# A nanobody against a VapC45 PIN-like domain protein

The starting design is a nanobody that lies across helices and loops of its target, a VapC45 PIN-like domain-containing protein from Phyllobacteriaceae. Every structure and binding outcome here is a prediction, with no measurement behind it.

Target sequence: MTALLDESVPFRLSRKLAERGCMVAGFPNDWKGLKNGELLQRLREREIACLVTCDKNLRYQQRIAASGIGLVVLPRQRFGDLMPFLDSIVEAVASVRPGNVLTVTPDGKISSD

Starting nanobody: QVQLQESGGGLVQAGGSLRLSCAASGTGFQIEAMGWYRQAPGKERELVASINDSGYARYADSVKGRFTISRDNAKNTVYLQMNSLKPEDTAVYYCAVLAVLFDEDGYVTPYWGQGTQVTVSS

In silico complex, binder last:
Amino acid sequence: MTALLDESVPFRLSRKLAERGCMVAGFPNDWKGLKNGELLQRLREREIACLVTCDKNLRYQQRIAASGIGLVVLPRQRFGDLMPFLDSIVEAVASVRPGNVLTVTPDGKISSD
Amino acid sequence: QVQLQESGGGLVQAGGSLRLSCAASGTGFQIEAMGWYRQAPGKERELVASINDSGYARYADSVKGRFTISRDNAKNTVYLQMNSLKPEDTAVYYCAVLAVLFDEDGYVTPYWGQGTQVTVSS
Repeated sequence: MTALLDESVPFRLSRKLAERGCMVAGFPNDWKGLKNGELLQRLREREIACLVTCDKNLRYQQRIAASGIGLVVLPRQRFGDLMPFLDSIVEAVASVRPGNVLTVTPDGKISSD
Repeated sequence: QVQLQESGGGLVQAGGSLRLSCAASGTGFQIEAMGWYRQAPGKERELVASINDSGYARYADSVKGRFTISRDNAKNTVYLQMNSLKPEDTAVYYCAVLAVLFDEDGYVTPYWGQGTQVTVSS
């Protein structure tokens, strides 16, 4: 997979996306707790092109995007709260370009930075 | 653990066809989705097609209408039928599987094949 859930994202989301043909892997268990620089190195080593995150920190988001990774930002943190947004998440993952940030907003729409 | 065995690559003239196969073997898992990625020299790896356990398929725009993904659930095997091949389809094709191991509470783990070369000459 070239798309990955960030540590902040409920891991069960990956299965729901797979049910819709969206190939996003869960965050590796041995990466939990990595600092941002270490995380970026691992993402590059695994050739990850897209990261899906719940993290609202703009500095974090900008650092990931500046490394050339497409970022999809989710509107909710809890698994059950994400269920209404599955189709929007699939669309965002499919359309995000290298180094760009797409946000799934609470109304279910996708906005670009 | 999940082991992937790819086959079906090779050299073909433009306009020709190839069929790729990827068999997943092992115990203690359920496959959530299977797919094919490709990587041409100097380019990033891209998703070509994916299929879920119910047969729902998605395709990259560049291959729609020419490629068909299918699966045989009894054999845990995914196929990519590639028709009307073009030189720009030249790449290493990788099988990819998203699987849940029975003891991991729905956690989805990725597995990759070793890749098979497809070369389309003009």

Numbering runs sequentially along each chain and follows no antibody scheme. The nanobody's CDR3 covers target residues F11, R12, S14 and R15, the loop from M23 to F27, and the terminal M1. CDR1 pairs a charge with target R15, CDR2 follows target E19 to G21, and framework side chains rest on target M1, T2 and M23. Each round edits the parent, meaning the best design so far.

## Round 1: R58H

In CDR2, R58 lies against target G21. With histidine there, the design ranks far worse and has no reliable pose. The short ring probably cannot replace arginine's long, flexible reach.

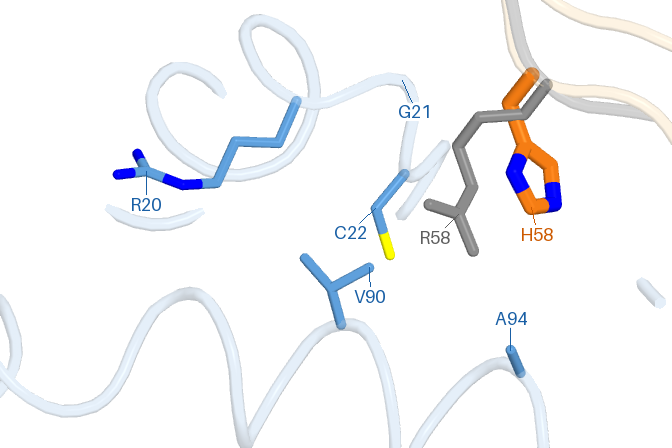
R58H near target R20, G21, C22, V90 and A94, with the old side chain gray, the new one orange and target residues blue. Dashes in these pictures mark polar contacts in a single prediction; some don't hold up in repeat predictions, and the text doesn't count them.

## Round 2: A33Y

A33 of CDR1 only grazes target A18 and M23. The tyrosine variant is expected to be a much weaker binder. Y33 contacts target A18 and E19 and hydrogen-bonds to the A18 backbone, but the pose shifts. Despite gains elsewhere, framework Y37 leaves target M1 and T2, and framework L47 leaves M23. The ring seems to fit only by displacing the nanobody.

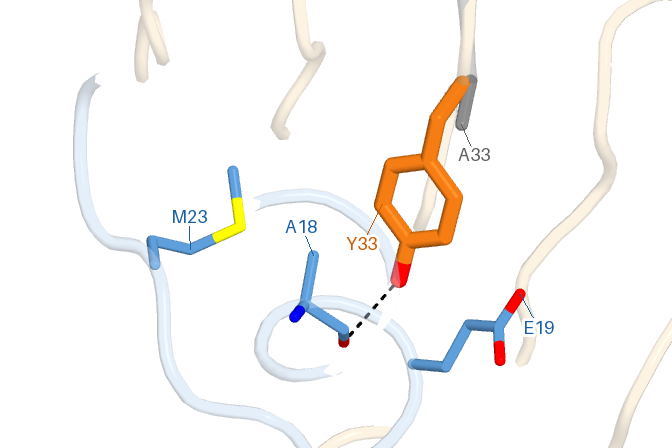
A33Y with target A18, E19 and M23, the old binder overlaid on the new pose.

## Round 3: S50K

S50 of CDR2 hydrogen-bonds to the backbone of target G21 and sits against M23. Lysine ranks far worse. No dependable pose emerges, suggesting that a long, charged side chain cannot be accommodated here.

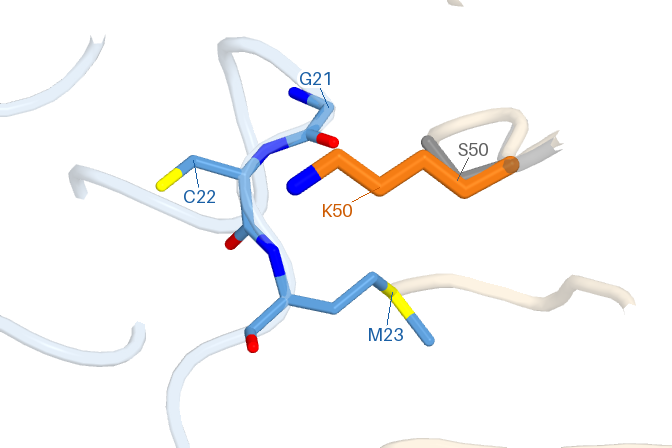
S50K overlaid on the parent's pose, with target G21, C22 and M23.

## Round 4: S50T

Threonine adds a methyl group to the same serine, beside target G21 and M23. The design ranks worse. Both contacts survive, but target M23 loses binder L47 and meets binder A33 instead. Even this little extra bulk may disturb the local fit.

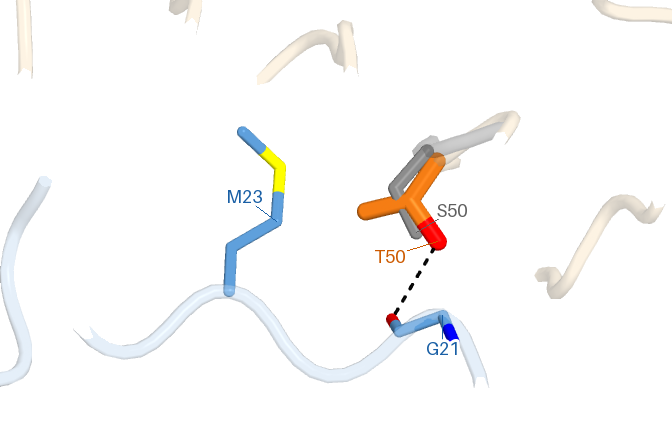
S50T beside target G21 and M23.

## Round 5: Y107D

In CDR3, Y107 rests on target F11, G26 and F27 and hydrogen-bonds to the backbone of the latter two. Aspartate is expected to give a weaker binder. It trades these contacts for a hydrogen bond to target N29, and the salt bridge from binder D105 to target R12 also goes. A small carboxylate is probably a poor substitute for a ring on this aromatic patch.

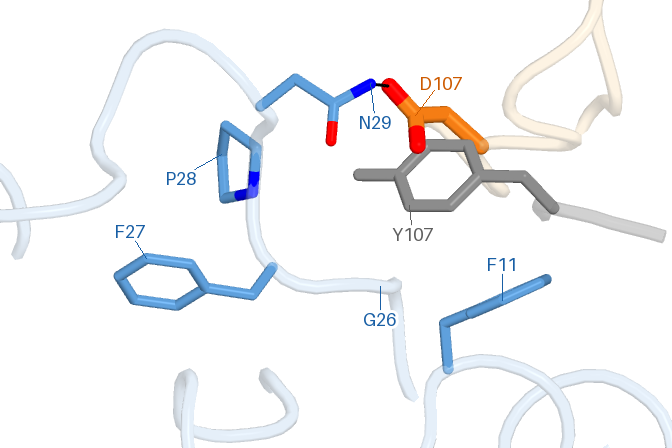
Y107D with target F11, G26, F27, P28 and N29.

## Round 6: S50D

Aspartate replaces the serine that contacts target G21 and M23. This variant ranks far below the parent, and its placement is uncertain. Aspartate is larger, costly to bury and normally unable to donate a side-chain hydrogen bond, any of which could matter.

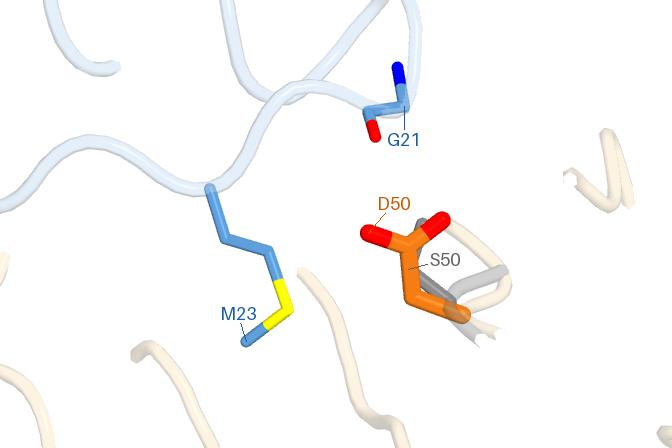
S50D beside target G21 and M23.

## Round 7: E32L

E32 of CDR1 lies along target R15 and forms a salt bridge with it. Leucine is expected to make a far weaker binder. The model finds no convincing pose, which suggests that nonpolar contact cannot stand in for the charge pair.

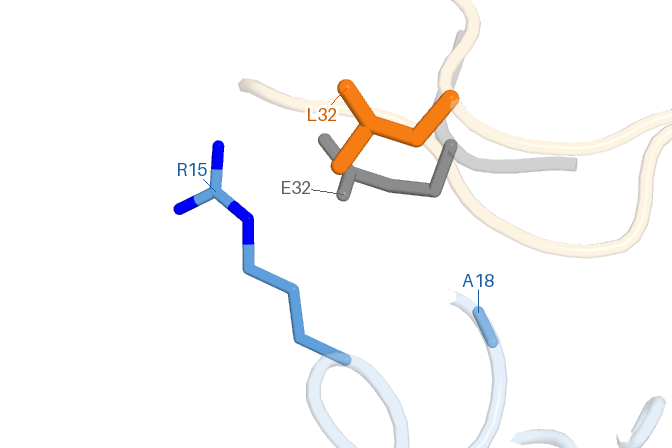
E32L overlaid on the parent's pose, with target R15 and A18.

## Round 8: V97L

V97 of CDR3 brushes target M1. Leucine ranks about the same, so the parent stays. It too only brushes M1, so the added carbon apparently finds little to engage.

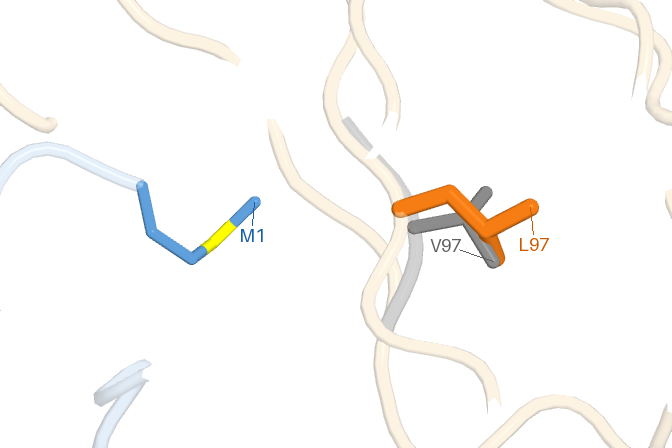
V97L near target M1.

## Round 9: V108A

In CDR3, V108 nestles against target S14 and R15 while its backbone hydrogen-bonds to that of G26. Trimming it to alanine ranks far worse. The backbone bond remains, but the side-chain packing disappears, a likely cause of the decline. Other contacts rearrange: binder L98 leaves target M23 and binder D105 leaves target R12, while framework R45 gains a salt bridge to target E47.

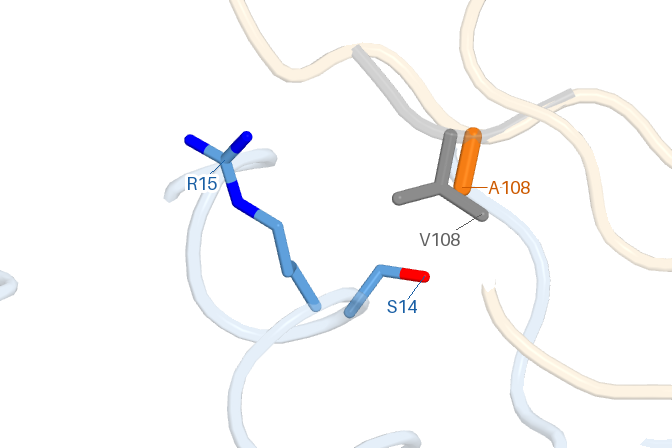
V108A with target S14 and R15.

## Round 10: T109Y

T109 of CDR3 has no consistent contact with the target. With tyrosine, the design ranks better and becomes the parent. Y109 only skims target N29, too little to explain the gain. An effect on the loop's shape is possible.

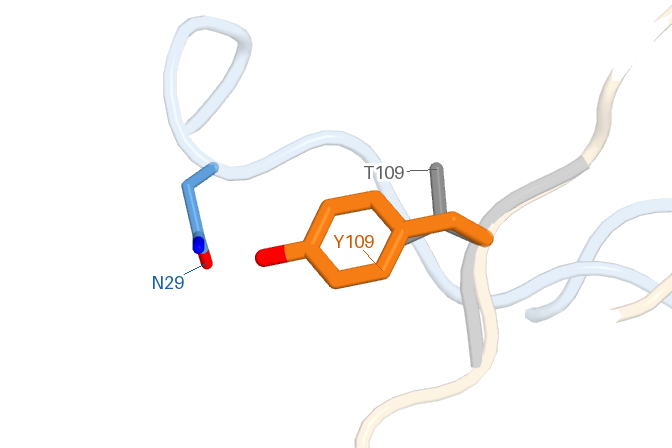
T109Y near target N29.

## Round 11: N52S

In the new parent, N52 of CDR2 hydrogen-bonds to the backbone of target E19. The serine variant is expected to be a stronger binder, and the edit is carried forward with T109Y. S52 keeps the bond and also settles against E19. A smaller side chain may fit more easily at this end of the helix.

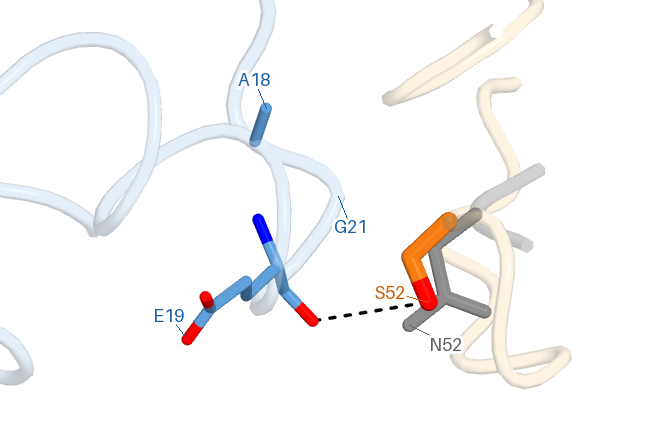
N52S with target A18, E19 and G21.

## Round 12: Y56R

Y56 of CDR2 leans on target R20. Arginine leaves the ranking about level and is not kept. It preserves that contact but brings positive charges together, while binder E32 now lies near the likewise negative target E19. The retained packing may be enough to make the repulsion tolerable.

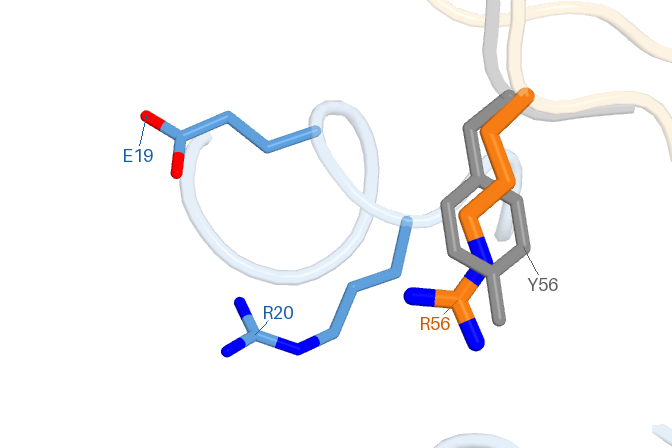
Y56R with target E19 and R20.

## Round 13: V108L

Leucine replaces the valine that contacts target S14 and R15 and bonds to the G26 backbone. Predicted binding is essentially unchanged, and valine stays. L108 still covers S14 and R15, although the backbone bond and the bridge from binder D105 to target R12 are lost. Taken with V108A, this suggests that filling the space matters more than either polar contact.

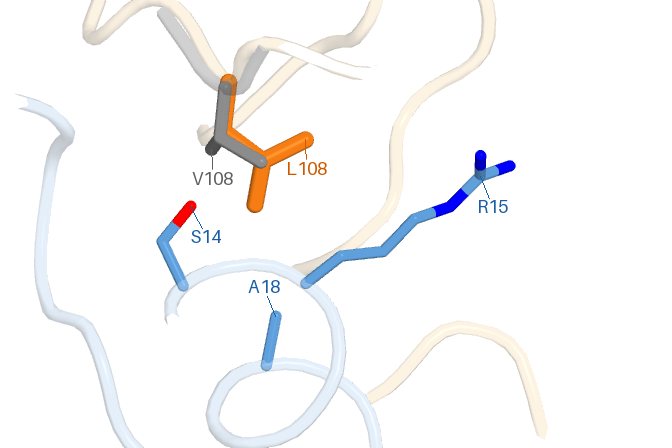
V108L with target S14, R15 and A18.

## Round 14: S52G

Binder S52 touches target E19 and hydrogen-bonds to its backbone. Glycine ranks on a par with the parent, which keeps serine. G52 makes only glancing contact with target A18, E19 and G21. The benefit of N52S may therefore owe more to removing bulk than to serine's own contacts.

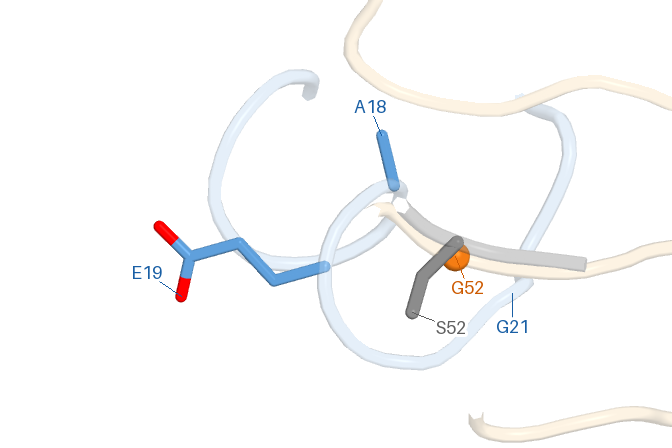
S52G with target A18, E19 and G21.

## Round 15: G35E

G35 of CDR1 lies just within reach of target M23. With glutamate, a far weaker binder is expected. No trustworthy pose results, plausibly because a large, charged group is forced against the nonpolar methionine.

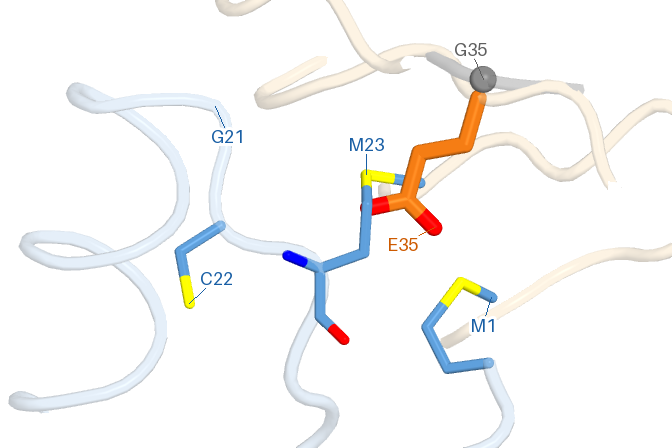
G35E overlaid on the parent's pose, with target M1, G21, C22 and M23.

## Round 16: V100P

V100 of CDR3 lightly touches target R15. Proline ranks far worse. It makes no lasting target contact, but so small a loss hardly explains the result. Proline restricts the backbone and removes an amide hydrogen, so it may distort CDR3.

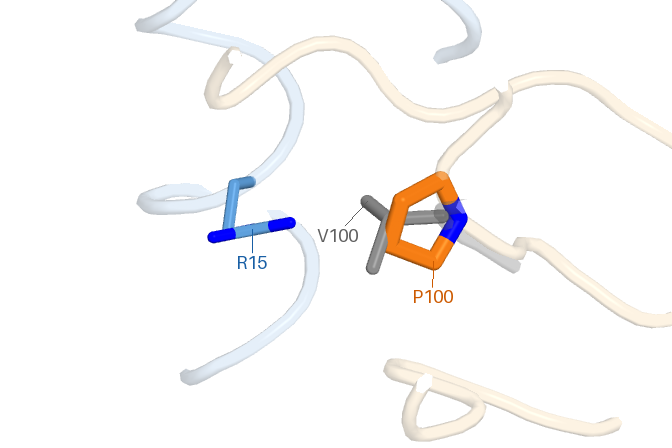
V100P near target R15.

## Round 17: G106E

G106 of CDR3 grazes target F11 and R15. Glutamate makes little difference to the ranking and is not adopted. E106 lies against target R12 and forms salt bridges with R12 and R15, while binder D105 loses its own bridge to R12. The new acid seems largely to take over its neighbour's role.

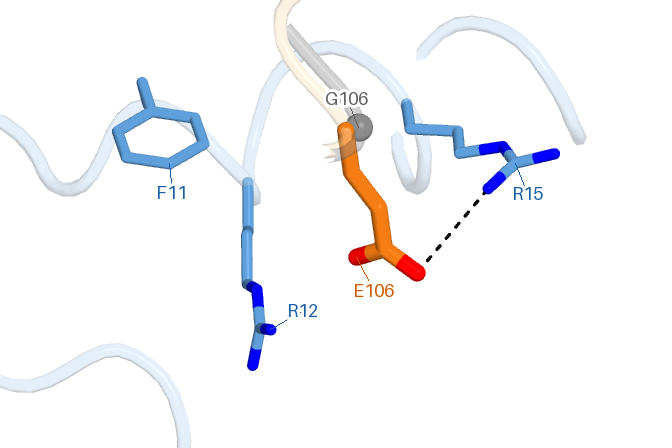
G106E with target F11, R12 and R15.

## The final design: T109Y+N52S

The best design overall carries T109Y+N52S. It ranks far better than the start, and its interface is predicted with confidence.

Final nanobody: QVQLQESGGGLVQAGGSLRLSCAASGTGFQIEAMGWYRQAPGKERELVASISDSGYARYADSVKGRFTISRDNAKNTVYLQMNSLKPEDTAVYYCAVLAVLFDEDGYVYPYWGQGTQVTVSS

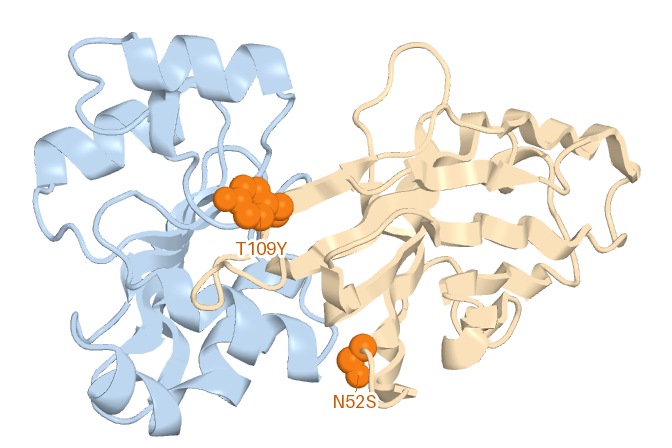
The whole final complex, with the target pale blue, the binder pale orange and the T109Y+N52S side chains as orange spheres.

## What this target wants from a binder

The predictions favor an acid at binder position 32 facing target R15, an aromatic ring at 107 against target F11 and G26, and valine or leucine at 108 over target S14 and R15. Along target E19 to M23, they favor serine at binder position 50, serine or glycine at 52, and arginine over histidine at 58. Tyrosine is preferred to threonine at 109, for reasons the contacts leave unclear. Binder Y37, A96, L98, P110 and W112 surround target M1 in both the starting and final designs, though no edit tests them.

Binder positions 56, 97 and 106 tolerate the replacements tried, and extra salt bridges bring no automatic gain in predicted binding. The changes to avoid are a large ring at 33, added bulk or charge at 35 and 50, proline at 100, loss of the charge at 32, and shrinking the side chains at 107 and 108.